# Editing a nanobody against CzcD

The target is the cobalt-zinc-cadmium resistance protein CzcD from Luteococcus, possibly just one domain of it.

Target sequence: MTTELPLANQSGGCGCGHEHEIEVPTLVAGQIPHAVRHGAIIGALGQLPSGGRMDLVAPHVPTPLLDQIEQLFPGVYSTQVIDPTPQAYRIRFTKA

The starting design is a 112-residue nanobody: EVQLVESGGGLVQAGGSLRLSCVASGIIGMDHEMAWYRQPPGNERDWVATIHKKYTWYADSVKGRFTVSRDNAKNTLYLQMNSLEPEDTATYYCWDNDRKIWGQGTLVTVSS

A model of the two together, with the target as the first chain:
């Protein structure tokens, strides 16, 4: 039995007339099985268009993953940390 | 038991600079994820900066003015604060994310 990838889901269909935020796809690292975690995150980043964004929620900054991304895709992704707490980091990736 | 001790706080005029230090007692892992937080008077503790290995990140409010760094030989984390503003007045705390421990804090007061 395969484990479903956790993906933040907002209902399809734009609410008319007052959208002030663009949905950013969000993965929760702890909900991805460890054995496939880095591959799943990297695969998701690869699906982004130029200028596309994706958030990753994790209990710490995932520097081994960041090293791997820079080795595989030098200069393609940048990161921003969004409103972290000691218990949770939200890392926003932007694809060049 | 490992303790984190901040120092370097004090009263400074707006536009001034301070360097905060956070010294770890006992053995500190050289690659620990370390951070600075601050608690303005009467407010919640806010994130300032994180350092892990070669990576650093900063809150937007301090980016370009503050620099986090460390000296592993001295088991010391630093926060260089330049162009200080009254809004930077707070108690500054060192955080070791690997051990889940806080320092005791050092007060920075920035006068206009």
């Amino acid at each position: 039995m395969t484990t479903e990838l956790p993906l933040a889901n907002q209902s399809g269909g734009c609410g008319c007339g007052h959208e002030h935020e663009i949905e950013v796809p969000t993965l929760v690292a702890g909900q991805i099985p460890h054995a496939v975690r880095h591959g799943a995150i990297i695969g998701a980043l690869g699906q982004l268009p130029s200028g596309g964004r994706m958030d990753l929620v994790a209990p710490h900054v995932p520097t081994p993953l960041l090293d791997q991304i820079e080795q595989l895709f030098p200069g393609v992704y940048s990161t921003q940390v969004i409103d972290p707490t000691p218990q949770a980091y939200r890392i926003r990736f932007t694809k060049a | 038991e490992v303790q984190l001790v901040e120092s370097g706080g004090g009263l400074v005029q707006a536009g001034g600079s301070l360097r905060l230090s956070c010294v770890a007692s006992g053995i500190i892992g050289m690659d620990h994820e370390m951070a600075w937080y601050r608690q303005p008077p009467g407010n919640e503790r806010d994130w300032v900066a994180t350092i892990h290995k070669k990576y650093t990140w900063y809150a937007d409010s301090v980016k370009g003015r503050f620099t986090v760094s460390r000296d592993n030989a001295k088991n010391t984390l630093y926060l260089q604060m330049n162009s200080l503003e009254p809004e930077d007045t707070a108690t500054y705390y060192c955080w070791d994310n690997d051990r889940k421990i806080w320092g005791q804090g050092t007060l920075v007061t920035v006068s206009s």

Numbering runs sequentially along each chain, with no antibody scheme. Nothing here has been tested at the bench, so structures and outcomes alike are computed.

The nanobody starts with CDR2 against a target helix carrying Thr63, Leu66 and Asp67, and a neighboring strand carrying Thr79 and Val81. From CDR1, Glu33 reaches the target's His60, Val61 and Tyr89. The binder's Tyr37, Trp95 and Trp102 gather around the target's Pro86, while its Trp47 covers Val81 and Pro84. Each step edits the best design so far, called the parent.

## E33D

What does a shorter acid do in CDR1? Glu33 rests against the target's His60, Val61 and Tyr89, hydrogen-bonding to Tyr89 and the Val61 backbone.

The prediction is essentially unchanged, and the parent stays. Asp33 keeps only the Val61 contacts, which suggests the others contribute little here.

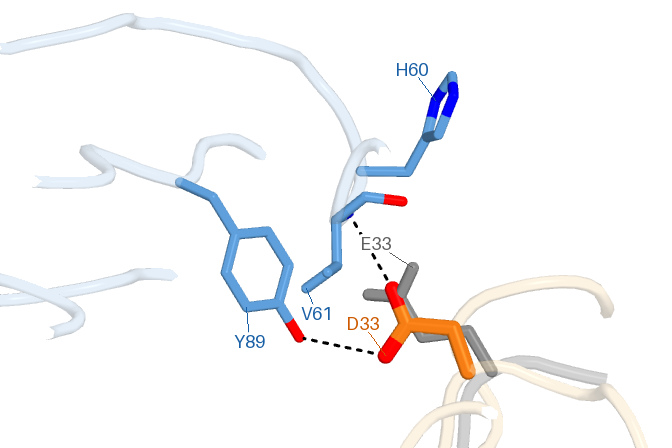
E33D beside the target's His60, Val61 and Tyr89, with the old side chain gray, the new one orange and target residues blue. Here and below, any dashes link polar atoms that lie close in one sampled model; the discussion ignores those that don't recur across predictions.

## W57I

Can isoleucine stand in for a CDR2 tryptophan? Trp57 lies on the target's Val61, Leu66 and Val81 and hydrogen-bonds to Thr79.

The variant comes out far behind in the prediction, with no reliable pose, and is dropped. Isoleucine is hydrophobic too, but probably lacks the breadth to cover this patch, and its side chain cannot hydrogen-bond.

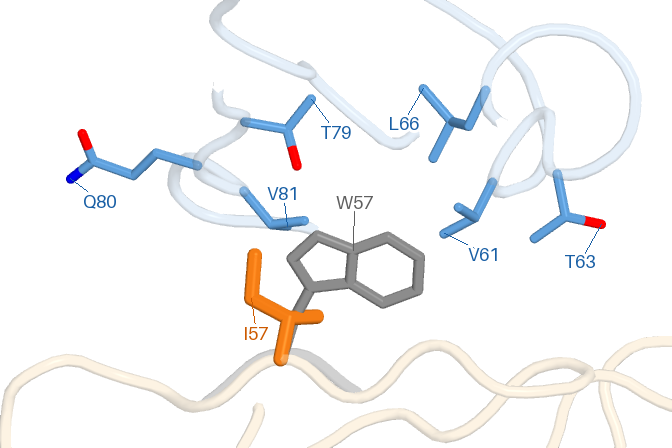
W57I laid onto the parent's pose, near the target's Val61, Leu66, Thr79 and Val81.

## E33D/Y55T

What if the shorter acid is paired with threonine in CDR2? Glu33 meets the target's His60, Val61 and Tyr89. Tyr55 lies along its Thr63, Leu66 and Asp67, hydrogen-bonding to the side chain and backbone of Asp67.

A large predicted loss rules the pair out, and no dependable complex emerges. Since E33D alone was neutral, suspicion falls on Y55T, which keeps a hydroxyl but gives up the ring and its reach.

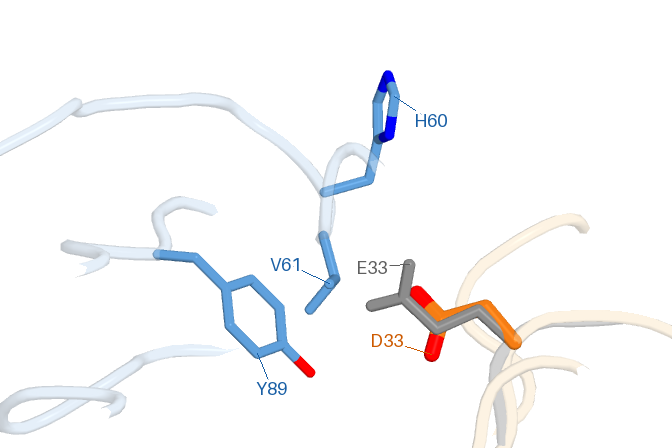
E33D laid onto the parent's pose, with the target's His60, Val61 and Tyr89.

## H52Y/N97I

How do a larger ring in CDR2 and a hydrophobic residue in CDR3 fare? His52 touches and hydrogen-bonds to the target's Thr63, while Asn97 only grazes its Pro59, His60 and Pro86.

They finish far behind in the prediction and are discarded. The model cannot place the binder with confidence. Tyrosine may be too bulky, or isoleucine may sit poorly beside polar backbone, but the two effects cannot be separated.

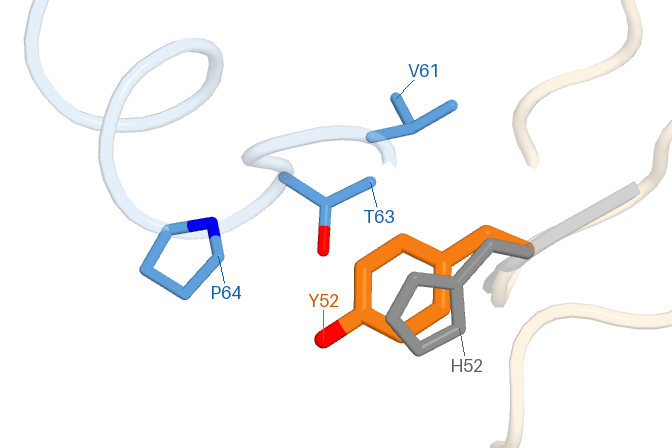
H52Y laid onto the parent's pose, near the target's Val61, Thr63 and Pro64.

## Y55I

Is a purely hydrophobic side chain enough at position 55? Tyr55 both covers the target's helix and hydrogen-bonds to its Asp67.

The predicted loss is large and the pose uncertain, so tyrosine stays. As with threonine, a short, branched residue seems unable to replace a long, flat ring with a polar tip.

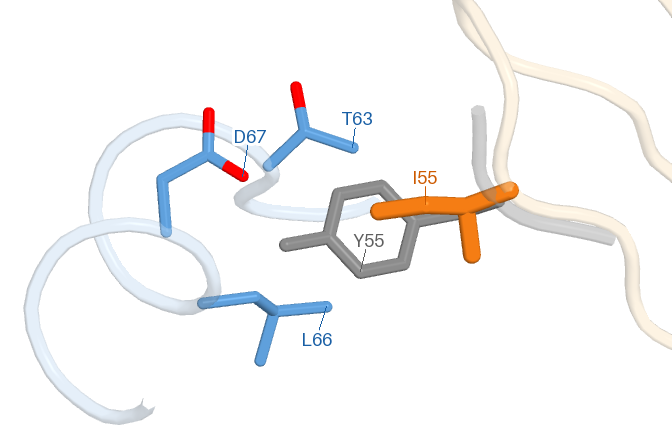
Y55I laid onto the parent's pose, against the target's Thr63, Leu66 and Asp67.

## W57Y/N97H

What happens with a new ring in each of CDR2 and CDR3? Trp57 spans the target's Val61, Leu66 and Val81 and bonds to Thr79. Asn97 merely brushes the target's Pro59, His60 and Pro86.

This pair comes out far ahead in the prediction and becomes the parent. Tyr57 keeps the Thr79 bond and lies on the target's Val61, Thr79, Gln80 and Val81. His97 hydrogen-bonds to the backbones of Pro59 and Pro86 and leans on His60, which the binder's Glu33 stops packing against. Closer strand coverage and new backbone bonds could both help, and neither edit can claim the gain alone.

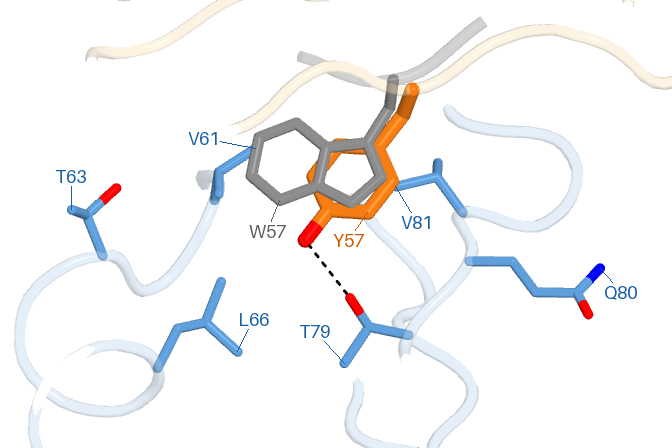
W57Y among the target's Val61, Leu66, Thr79, Gln80 and Val81.

## H52K

Does a flexible amine suit this CDR2 position? His52 contacts only the target's Thr63, by packing and a hydrogen bond.

The result is a predicted gain, and the edit is kept. Lys52 lies along the target's Val61 and Thr63 and bonds to the Val61 backbone, probably because it is long and slender enough to reach. The binder's Lys53 also gains a salt bridge to Asp67, and its Tyr37 a bond to the Thr85 backbone.

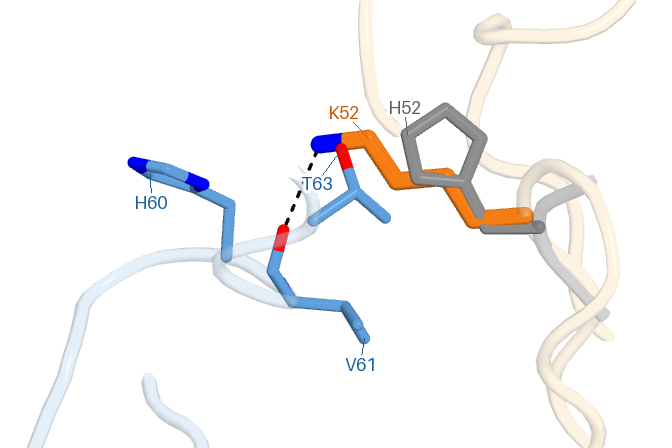
H52K beside the target's His60, Val61 and Thr63.

## E33Y/K100Y

What about tyrosines in CDR1 and CDR3? Glu33 bonds to the target's Tyr89 and Val61 backbone, while Lys100 has only a glancing contact with its Pro86.

The variant falls far behind in the prediction, finds no convincing pose and is set aside. A ring at 33 may crowd the target's loop, though K100Y could also be responsible.

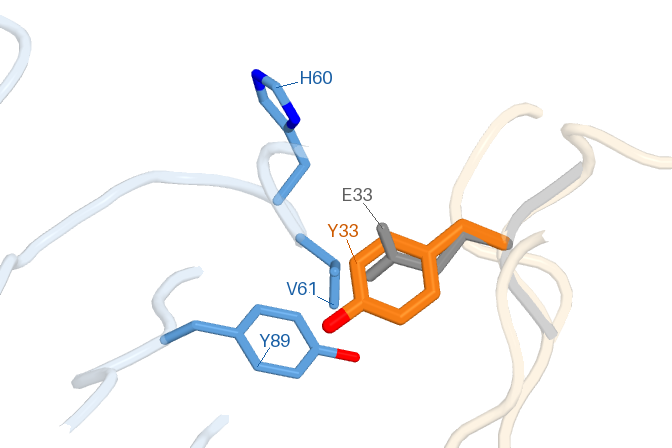
E33Y laid onto the parent's pose, near the target's His60, Val61 and Tyr89.

## E33Q

What if position 33 keeps its length but loses its charge? Glu33 sits against the target's His60, Val61 and Tyr89, bonding to the last two.

Glutamine comes out ahead in the prediction and joins the parent. It retains both hydrogen bonds and the packing on His60 and Val61, though the binder's Tyr37 loses its bond to Thr85. With no contacts added, a plausible explanation is that a neutral amide costs less to bury than either acid.

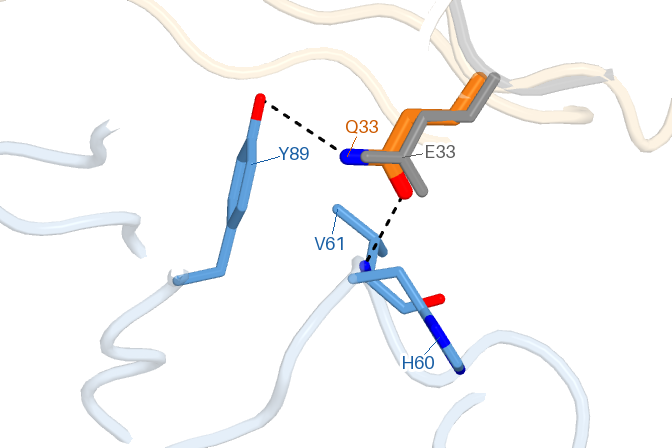
E33Q with the target's His60, Val61 and Tyr89.

## T50Q/K52R

How do two larger polar residues behave in CDR2? Thr50 touches and hydrogen-bonds to the target's Tyr89, and Lys52 lies on its Val61 and Thr63, bonding to the Val61 backbone.

Together they bring a large predicted loss and are not kept. Gln50 touches Tyr89 without bonding to it. Arg52 keeps the backbone bond and adds one to His60, but no longer packs on Val61. An unsatisfied amide at 50 may be costly, although this step cannot assign blame.

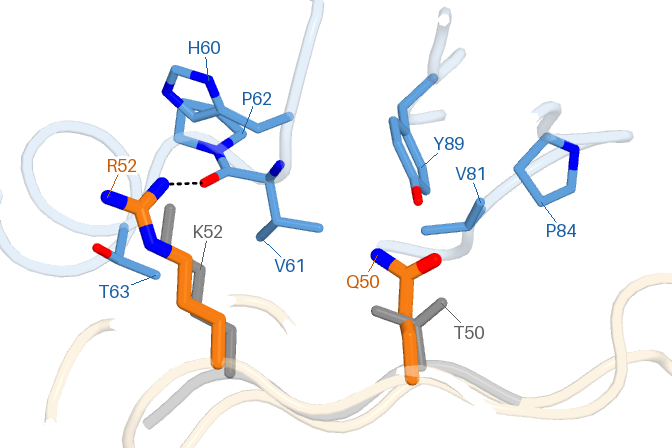
T50Q/K52R near the target's His60, Val61, Thr63, Pro84 and Tyr89.

## Y55R

Can a positive charge take over facing the target's Asp67? Tyr55 hydrogen-bonds to that residue while covering it, Thr63 and Leu66.

Arginine ends up far behind in the prediction, leaving tyrosine in place. It forms a salt bridge with Asp67 and bonds to the Leu66 backbone, but packs only on Leu66. An exposed charge pair apparently cannot make up for the ring's broad contact.

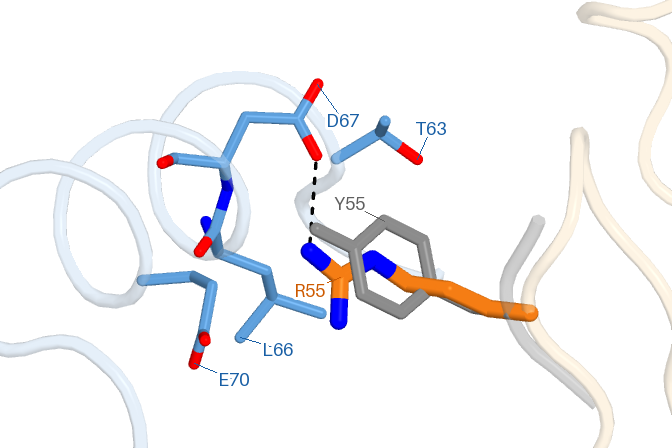
Y55R beside the target's Thr63, Leu66, Asp67 and Glu70.

## K52I/W95I

What do isoleucines do at these CDR2 and CDR3 sites? Lys52 bonds to the target's Val61 backbone and touches Val61 and Thr63, while Trp95 rests on its Pro86.

The outcome is a predicted loss, and the parent stands. Both isoleucines touch the same partners, and the binder's Gln33 and His97 gain some packing. However, the backbone bond from 52 is gone and Pro86 loses an aromatic neighbor. Either could account for the drop.

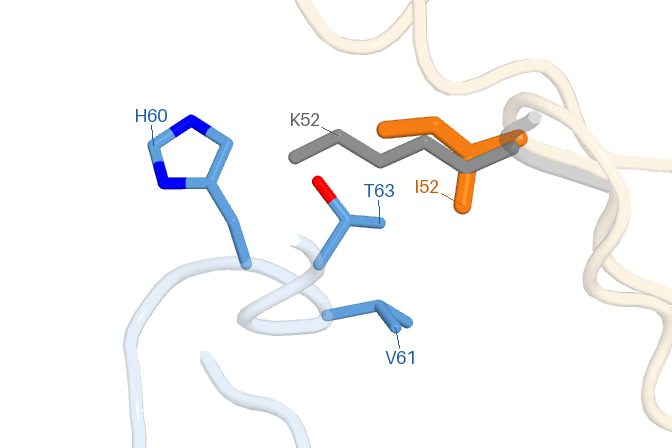
K52I near the target's His60, Val61 and Thr63.

## K53D

What follows from reversing a CDR2 charge? Lys53 touches the target's Thr63 and forms a salt bridge with its Asp67.

The prediction hardly moves, and the edit is not adopted. Asp53 puts a negative charge close to Asp67, so the salt bridge seems to be worth little, perhaps because water screens charges here.

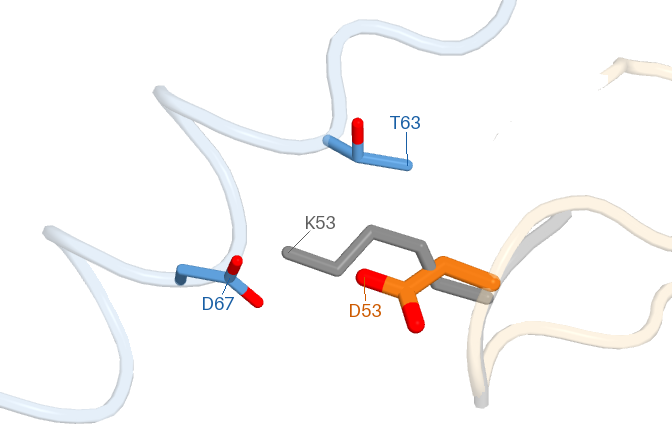
K53D with the target's Thr63 and Asp67.

## T50I/K53D

What if that reversal comes with a hydrophobic residue at 50? Thr50 touches and bonds to the target's Tyr89, and Lys53 meets its Thr63 and Asp67.

The pair comes out ahead in the prediction, and both edits carry forward. Ile50 packs on the target's Pro84 as well as Tyr89, and the binder's His97 picks up a hydrogen bond to Tyr89. Asp53 still sits near a like charge. Since K53D alone was neutral, the gain probably comes from isoleucine filling the space between two rings.

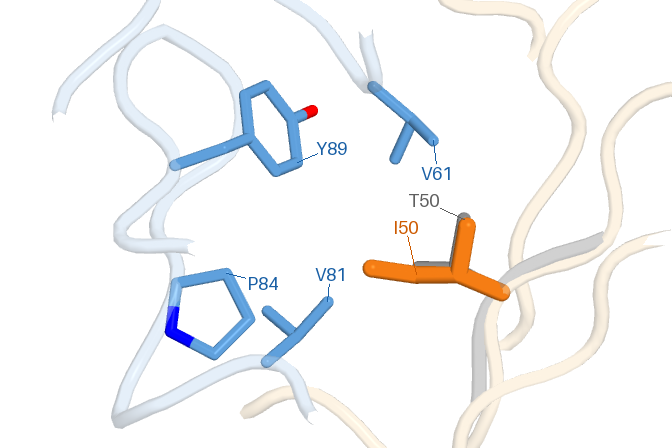
T50I among the target's Val61, Val81, Pro84 and Tyr89.

## K52W

How does a broad ring compare with lysine? Lys52 runs along the target's Val61 and Thr63 to bond with the Val61 backbone.

Tryptophan gives a large predicted loss and is dropped. It packs on the target's His60 and Val61 but gives up Thr63 and the backbone bond, and the binder's His97 loses its bond to Tyr89. The bulk likely disturbs the surrounding polar network.

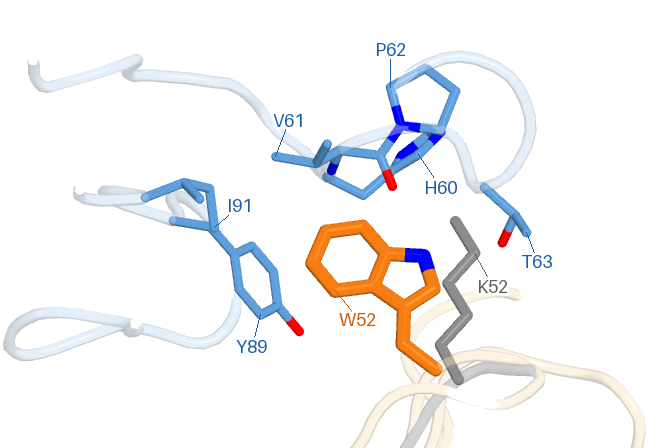
K52W near the target's His60, Val61, Thr63 and Tyr89.

## Y57R/H97Y

What happens with arginine in CDR2 and tyrosine in CDR3? Tyr57 covers the target's Val61 and Thr79 to Val81, bonding to Thr79. His97 bonds to the target's Tyr89 and the backbones of Pro59 and Pro86.

The variant lands far behind in the prediction and goes no further. Arg57 keeps the Thr79 bond but packs only on Val81. Tyr97 swaps histidine's bonds for one to the Thr85 backbone and rests on Pro86. Other contacts shift too, with the binder's Gln33 losing its Tyr89 bond and its Lys54 pairing with Asp67. Both edits plausibly contribute to the loss.

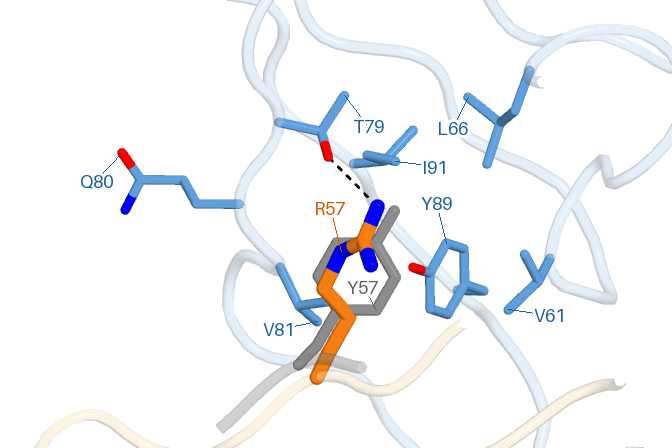
Y57R among the target's Val61, Thr79, Gln80 and Val81.

## K52R

What does arginine do at 52 by itself? Lys52 bonds to the target's Val61 backbone and packs on Val61 and Thr63.

The two are about level in the prediction, so lysine remains. Arg52 reproduces those contacts, while the binder's Asp31 gains a bond to Thr63 and its Trp47 slips off Val81. This points toward T50Q as the trouble in the earlier pair, though the parent has changed since.

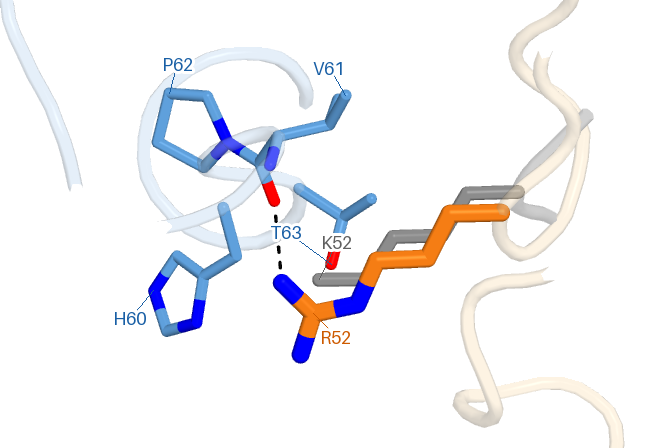
K52R beside the target's His60, Val61, Pro62 and Thr63.

## The design that results

The best design carries E33Q/T50I/H52K/K53D/W57Y/N97H. It comes out far ahead of the start in the prediction, with a confidently modelled interface.

Final sequence: EVQLVESGGGLVQAGGSLRLSCVASGIIGMDHQMAWYRQPPGNERDWVAIIKDKYTYYADSVKGRFTVSRDNAKNTLYLQMNSLEPEDTATYYCWDHDRKIWGQGTLVTVSS

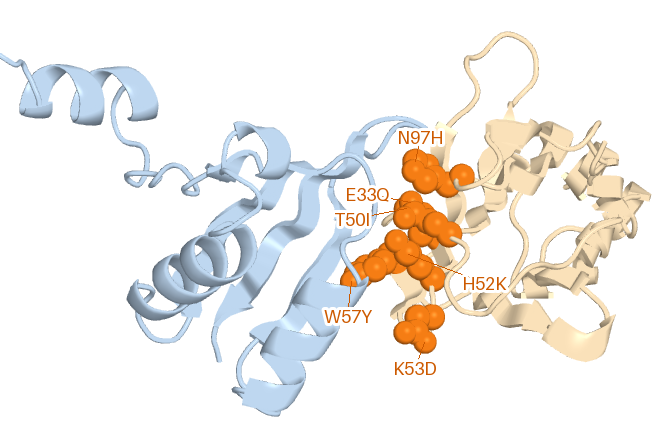
The final complex, with the target pale blue, the binder pale orange and side chains that differ from the start as orange spheres.

## What this target wants

The predictions favor aromatic rings with polar groups at binder positions 55 and 57. Tyr55 covers the target's Thr63, Leu66 and Asp67, and Tyr57 lies over Val61 and the strand from Thr79 to Val81. Every variant that removed either ring suffered a large predicted loss.

The target's Val61 backbone appears to want hydrogen bonds from slender side chains: neutral glutamine at binder position 33 and lysine or arginine at 52. Histidine at 97, introduced together with Tyr57, bonds to the target's Tyr89 and the backbones of Pro59 and Pro86. Isoleucine at 50 suits the space between the target's Pro84 and Tyr89. The binder's Tyr37, Trp47, Trp95 and Trp102 cover the target's two prolines at 84 and 86, though none was tested alone.

The predictions discourage short, branched residues at 55 or 57, bulky rings at 52, and trading aromatic packing for a salt bridge. Charge at 53 seems to matter little, even beside the target's Asp67.